The starting design is a nanobody directed at a TusA family sulfurtransferase from Megasphaera, possibly a single domain of that protein. All structures here are modelled, and every effect on binding comes from a computer's assessment of the predicted interface rather than from measurement.

Target sequence: MNIDNTIDITDVVCPVTYVKVKVELEDMEPGQVLSVRLNSGDALQNVPRSLKNDGHRVFDVTDNEDGTYTILVERGQDD

Starting nanobody: QVQLVESGGGLVQPGRSLRLSCAASGYTGNIYLMAWYRQAPGKQRELVASIILEEFTKYADSVKGRFTISRDNGKNTVYLQMNSLKPEDTAVYYCNVNGGSYWGQGTQVTVSS

Backbone model:
Amino acid sequence: MNIDNTIDITDVVCPVTYVKVKVELEDMEPGQVLSVRLNSGDALQNVPRSLKNDGHRVFDVTDNEDGTYTILVERGQDD
Amino acid sequence: QVQLVESGGGLVQPGRSLRLSCAASGYTGNIYLMAWYRQAPGKQRELVASIILEEFTKYADSVKGRFTISRDNGKNTVYLQMNSLKPEDTAVYYCNVNGGSYWGQGTQVTVSS
């Protein structure tokens, strides 16, 4: 599987977490895959939810075993 | 007090099925990762299956297609449906929550003729 872009948001807190992911996705084409590394807790619960609400597809979540998680998201279509 | 209680193990013949359950209690935060591990005599504890955010499942290659992890929504109970059991599945099975260091007593699964 090809990952088209990667972002690490472990150095920020809500609401900056999702804002960074959203900006990155806006520079990508629909169907492209973004890899996001984020902290457990608020980011892990809120970022995937916000992505789904904005029409993107979260299709993988992996525990990195260091307190962080990696999610794979497919950029959705523009409406 | 954090508690993990595994159940559902037993002695079964090859090819049969078992369903394991694990109840987690005493957690004050959200449980976002629940997992099953197993440990056979003389071996290291190994990940069998995990479920993240009640949705994203992962399986060890040795159990793919035979085992299914599931979780009740909003509850702190995780299940492992084990079909087509083989002697190499013999182990003590443990559940784990949020990658934590607490382990319950486990439940013994023995697959033998």
């Amino acid at each position: 599987m090809n990952i088209d872009n990667t972002i690490d948001i472990t150095d920020v807190v809500c609401p900056v977490t999702y804002v960074k992911v959203k900006v990155e996705l806006e520079d990508m084409e629909p169907g492209q895959v973004l890899s996001v590394r984020l902290n457990s807790g608020d980011a892990l619960q809120n970022v995937p939810r916000s992505l789904k609400n904005d029409g993107h597809r979260v299709f993988d979540v992996t525990d990195n075993e260091d307190g962080t998680y990696t999610i794979l998201v497919e950029r959705g279509q523009d409406d | 007090q954090v508690q993990l209680v595994e159940s559902g193990g037993g002695l079964v013949q090859p090819g049969r099925s078992l369903r394991l359950s694990c109840a987690a209690s005493g957690y004050t935060g959200n449980i976002y990762l629940m997992a099953w591990y197993r440990q056979a005599p003389g071996k290291q504890r190994e990940l069998v299956a995990s479920i993240i955010l009640e949705e994203f499942t992962k399986y060890a290659d040795s159990v793919k297609g035979r085992f299914t992890i599931s979780r009740d929504n909003g509850k702190n109970t995780v299940y492992l449906q084990m079909n087509s059991l083989k002697p190499e599945d013999t182990a003590v099975y443990y559940c784990n929550v949020n990658g934590g260091s607490y382990w319950g007593q486990g439940t013994q699964v023995t697959v033998s003729s």

Residues are numbered sequentially along each chain, not by an antibody scheme. In the binder's CDR1, N30 hydrogen-bonds to target Q45, while Y32 rests against target S40, L44 and Y69. In CDR2, I52 lies on target V61, T62 and Y69, L53 meets target L44, and F56 covers the target strand from V58 to V61. Binder E55 and K58 form salt bridges with target K52 and D60, respectively.

Each mutant makes one change to the incumbent, the best design so far, and is compared with it.

## Mutant 1: Y32L

Q: Binder Y32 rests against target S40, L44 and Y69. Assume Y32L is introduced. Is binding predicted to drop?

A: Yes, it is predicted to drop sharply, and the starting design stays. No reliable pose emerges. Leucine is hydrophobic but has neither the ring nor the hydroxyl, and either loss could matter.

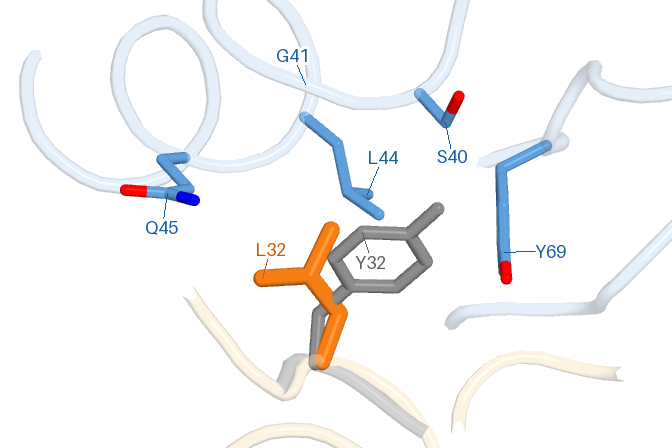
Y32L laid onto the starting pose near target S40, L44 and Y69, with the old side chain gray, the new one orange and target residues blue. In every panel, a dashed line is a polar contact in that particular model; the text goes by what most predictions agree on, which may be fewer bonds.

## Mutant 2: F56L

Q: Binder F56 covers target V58, F59, D60 and V61. Is the F56L mutant likely to gain or lose affinity?

A: It is likely to lose a great deal, and is set aside. The model cannot place it with confidence. A broad, flat ring probably covers this strand better than leucine can.

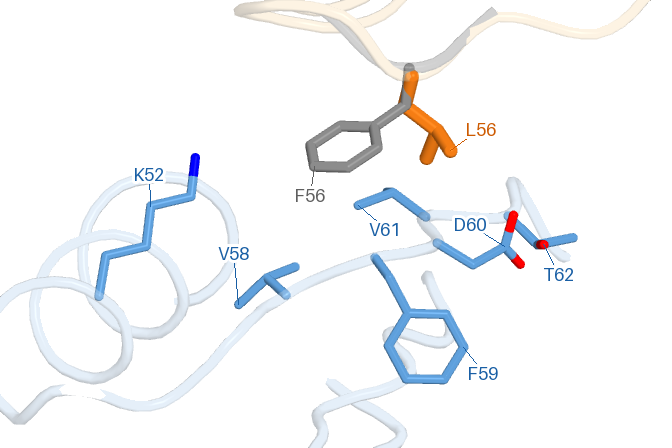
F56L laid onto the starting pose, with target V58 through T62.

## Mutant 3: Y32F

Q: Y32F keeps the binder's ring beside target S40, L44 and Y69 and removes only its hydroxyl. Is it worth making?

A: Probably not, as binding is predicted to fall steeply. The pose is uncertain, and Y32 stays. The hydroxyl appears to matter, although the starting contacts show no hydrogen bond to explain why.

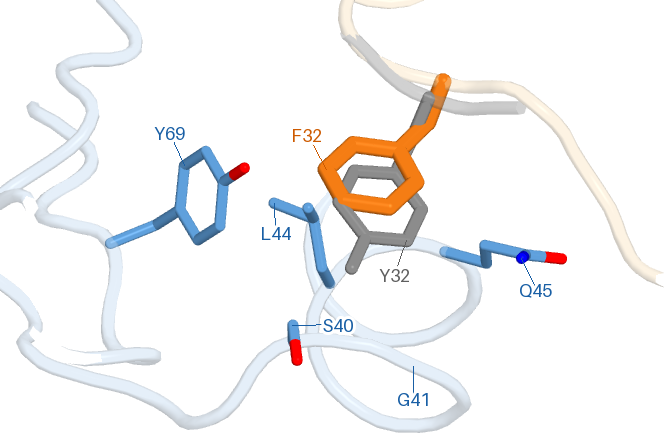
Y32F laid onto the starting pose near target S40, L44 and Y69.

## Mutant 4: F56H

Q: Suppose F56H puts a different ring where the binder covers target V58 to V61. Is binding predicted to drop?

A: Yes, a large drop is predicted, with no trustworthy pose, so F56 stays. Histidine is smaller and more polar. Taken with F56L, this suggests that the strand favors a ring both large and hydrophobic.

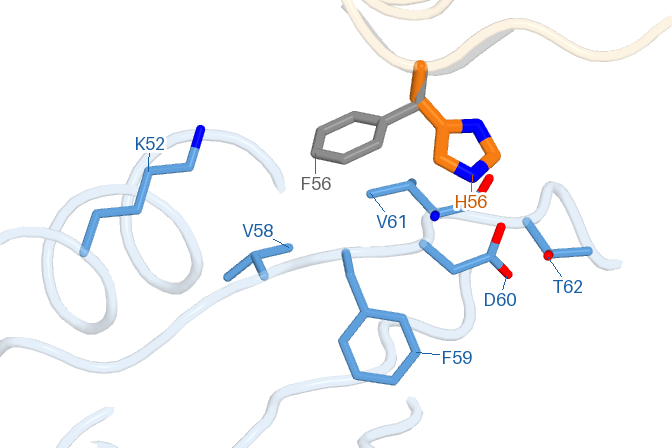
F56H laid onto the starting pose, with target V58 through T62.

## Mutant 5: L33I

Q: Binder L33, in CDR1, only grazes target D63 and Y69. Should L33I gain or lose affinity?

A: It is likely to lose heavily, and is discarded. Its placement is unresolved, and such light contacts do not explain the loss. Isoleucine branches closer to the backbone, which might disturb the loop's shape.

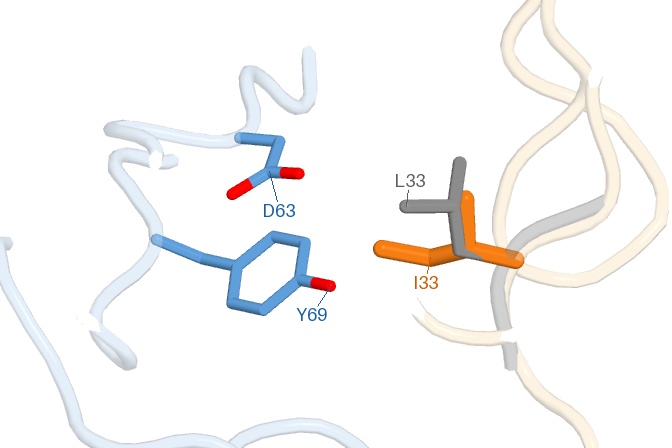
L33I laid onto the starting pose beside target D63 and Y69.

## Mutant 6: Y32T

Q: How about Y32T, which puts a small polar side chain where the binder's ring meets target S40, L44 and Y69?

A: It looks worthwhile: a large gain in binding is predicted, and this mutant becomes the incumbent. The pose shifts. T32 hydrogen-bonds to the backbone of target Q45 and packs against Q45 and P48, on the target helix.

Binder N30 trades its packing on target Q45 for R49, the I31 backbone bonds to R49, and L33 reaches target V61. Binder I52 leaves target T62 and Y69. Threonine probably lets CDR1 settle against the helix because it is compact and offers a hydroxyl, a combination that leucine, phenylalanine and tyrosine all lack.

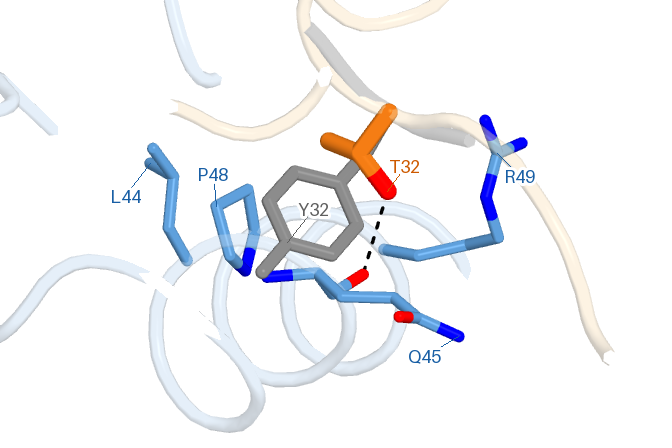
Y32T, with the old binder laid onto the new pose beside target L44, Q45, P48 and R49.

## Mutant 7: L33R

Q: Binder L33 now lies against target V61 and Y69. If L33R is introduced, is binding predicted to drop?

A: Yes, the predicted drop is severe, and L33 stays. No dependable pose is found. Although target D63 is nearby, a long, charged side chain probably fits poorly against the valine and tyrosine.

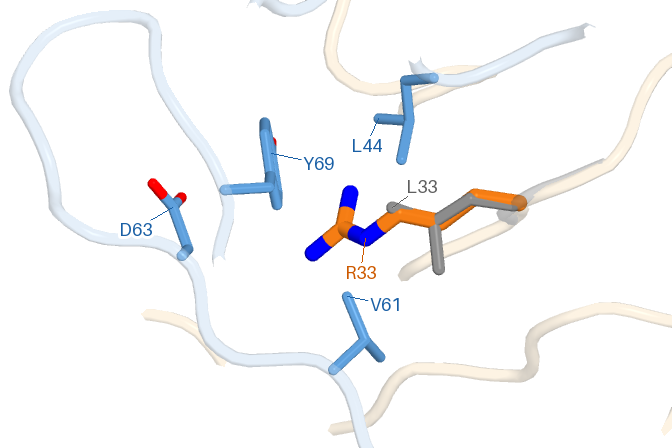
L33R laid onto the incumbent's pose, with target L44, V61, D63 and Y69.

## Mutant 8: T32D

Q: Binder T32 bonds to the backbone of target Q45 and touches Q45 and P48. Is T32D likely to gain or lose affinity?

A: A large loss is likely, so T32 stays. D32 packs against target L44 and hydrogen-bonds to Q45, but the backbone bond and P48 contact disappear, as does binder N30's packing on target R49. Small size is apparently not enough: aspartate cannot donate a hydrogen bond to a backbone carbonyl as a hydroxyl can.

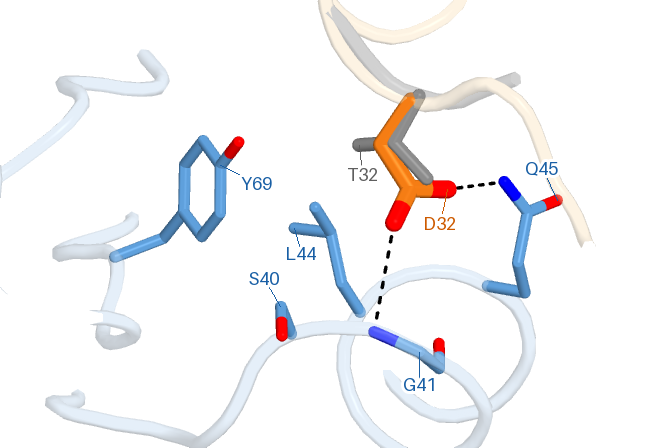
T32D, with the old binder laid onto the new pose near target L44, Q45 and Y69.

## Mutant 9: N30D

Q: Binder N30 bonds through its backbone to target Q45 and leans on R49. Would N30D be worth it?

A: Not for binding, since little change is expected, and N30 stays. D30 forms a salt bridge with target R49, but its backbone bond to Q45 goes, as does the one from binder I31 to R49. The gain and losses may simply cancel.

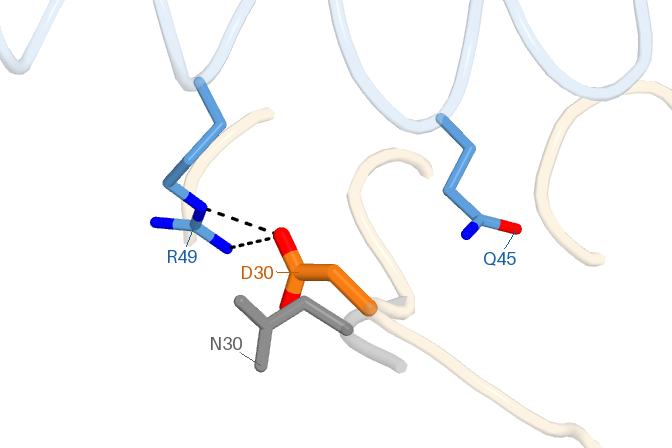
N30D beside target Q45 and R49.

## Mutant 10: K58D

Q: Binder K58 forms a salt bridge with target D60 and hydrogen-bonds to T62 and the V61 backbone. Assuming K58D, is binding predicted to drop?

A: Yes, it is predicted to fall a long way, so K58 stays. The model settles on no convincing pose. Aspartate is probably too short for those bonds, and would face D60 with a like charge.

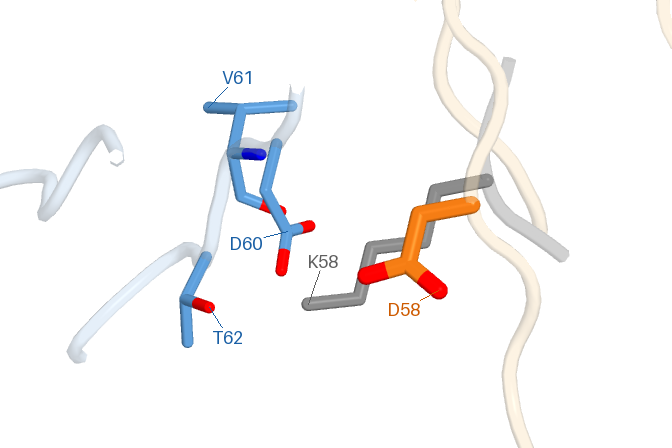
K58D beside target D60, V61 and T62.

## Mutant 11: L33E

Q: L33E puts an acid where the binder meets target V61 and Y69. Is affinity likely to rise or fall?

A: It is likely to fall, plainly though not drastically, and L33 stays. The pose shifts, with E33 hydrogen-bonding to target Y69 but pressing against the like-charged D63.

Binder N30, I52 and L53 pick up packing on target Q45, Y69 and L44, respectively. However, N30 and I31 lose their hold on target R49, and T32 loses its bond to the Q45 backbone. With isoleucine and arginine also faring poorly, this position seems to favor leucine's shape as well as its neutrality.

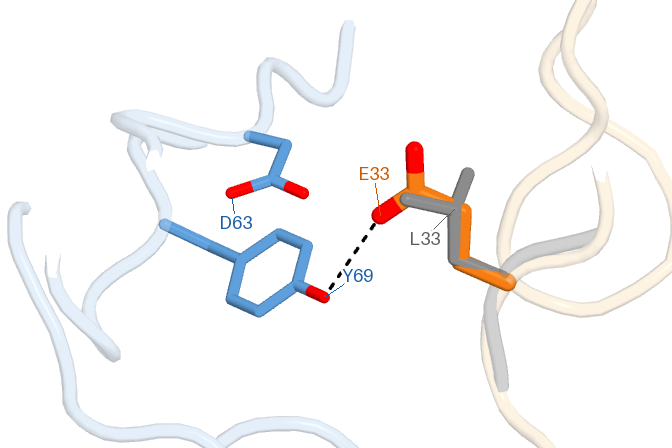
L33E, with the old binder laid onto the new pose beside target D63 and Y69.

## Mutant 12: I31V

Q: Binder I31 bonds to target R49 through its backbone. Is trimming it by one carbon, with I31V, worthwhile?

A: Probably, yes. A clear gain in binding is predicted, and this mutant, which retains Y32T, becomes the incumbent. V31 itself only brushes target Q45 and R49, but binder T32 adds hydrogen bonds to both, including one from its own backbone to Q45.

Binder N30 stops packing on target R49, and an unfavorable approach between binder R71 and R49 disappears. The benefit looks indirect, with the smaller side chain perhaps letting the loop seat T32 better.

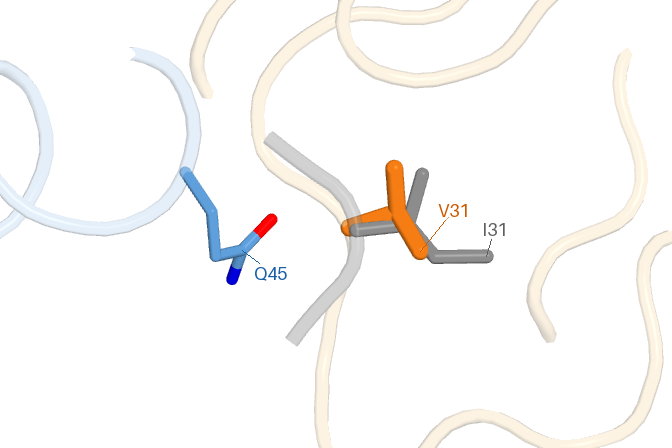
I31V beside target Q45.

## Mutant 13: N98S

Q: Binder N98, in CDR3, shares a backbone-to-backbone hydrogen bond with target G41, and both bonds to and packs on Q45. With N98S, is binding predicted to drop?

A: Yes, a steep drop is predicted, and N98 stays. S98 keeps both kinds of contact with target Q45 but loses the G41 bond. Asparagine may hold the CDR3 backbone in position against that target loop.

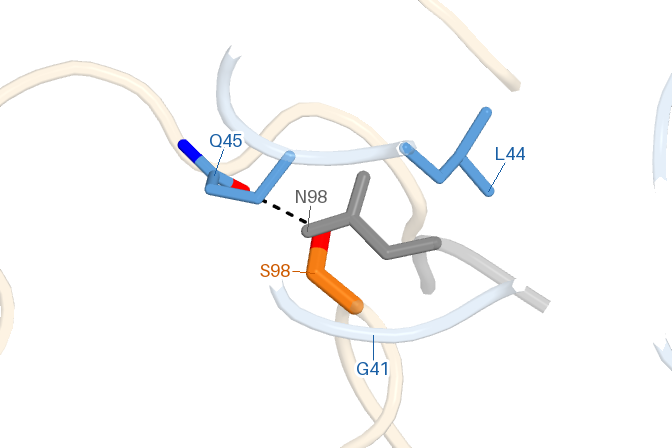
N98S near target G41, L44 and Q45.

## Mutant 14: N30S

Q: The backbone of binder N30 now bonds to target Q45 and R49. Is N30S likely to gain or lose affinity?

A: Likely neither; affinity probably holds, and N30 stays. S30 keeps the backbone bond to target Q45, though not to R49. As with N30D, the side chain here seems to matter little.

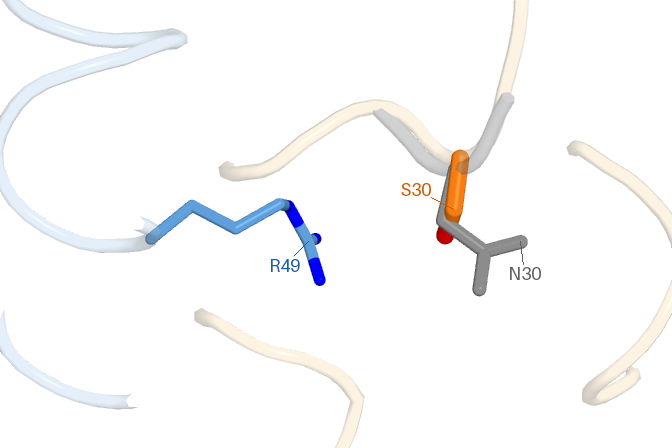
N30S beside target R49.

## Mutant 15: L53Y

Q: Binder L53 now nestles among target P48, R49, K52 and V58. Is L53Y worth a try?

A: Probably not; binding is predicted to weaken greatly, and L53 stays. The mutant has no well-defined pose. Tyrosine may be too bulky for this spot between helix and strand.

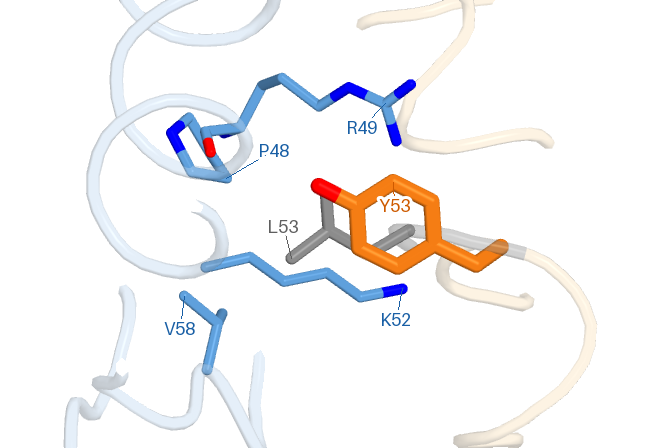
L53Y laid onto the incumbent's pose among target P48, R49, K52 and V58.

## Mutant 16: L53F

Q: Assume L53F replaces the same binder leucine among target P48, R49, K52 and V58. Is binding predicted to drop?

A: Yes, it is predicted to drop, though less than with tyrosine, and L53 stays. F53 keeps the three helix contacts but misses target V58, and binder E54 loses its salt bridge with target R49. A ring probably fits awkwardly here, and tyrosine's hydroxyl may add to the crowding.

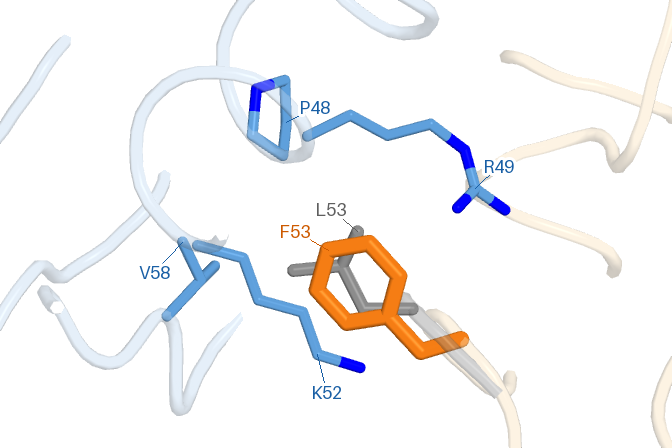
L53F among target P48, R49, K52 and V58.

## What this target wants

The best design is mutant 12, which carries Y32T and I31V. It is predicted to bind far better than the starting design, with a confidently modelled interface.

Final nanobody: QVQLVESGGGLVQPGRSLRLSCAASGYTGNVTLMAWYRQAPGKQRELVASIILEEFTKYADSVKGRFTISRDNGKNTVYLQMNSLKPEDTAVYYCNVNGGSYWGQGTQVTVSS

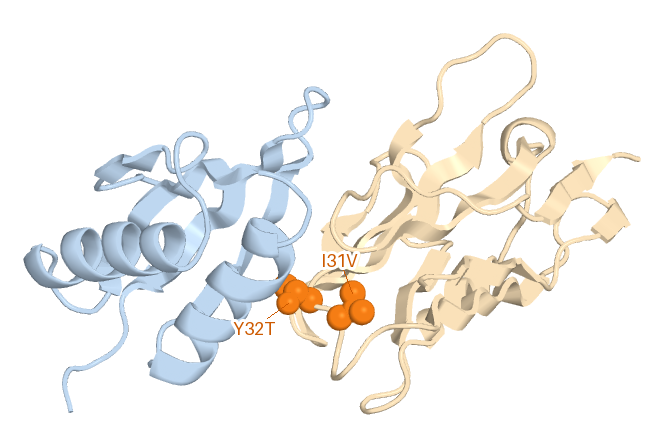
The final complex, with the target pale blue, the binder pale orange and the side chains changed by I31V and Y32T as orange spheres.

Against the target helix bearing Q45, P48 and R49, the predictions favor a compact CDR1. Binder position 32 does best with threonine, small and neutral with a hydroxyl, helped by valine at 31. Position 30 tolerates asparagine, aspartate or serine. In CDR3, asparagine at 98 is favored, tying the binder to target G41 and Q45.

For packing, the predictions favor leucine at binder 33 against target L44, V61 and Y69, leucine at 53 between helix and strand, and phenylalanine at 56 over target F59 and D60. Lysine at binder 58 complements target D60. Binder E54 and E55 pair with target R49 and K52, and framework Y37 bonds to target D63, though these three positions remain untested.

The predictions argue against bulk or an acid at binder 32, charge or isoleucine at 33, aromatic rings at 53, smaller side chains at 56, an acid at 58 and serine at 98.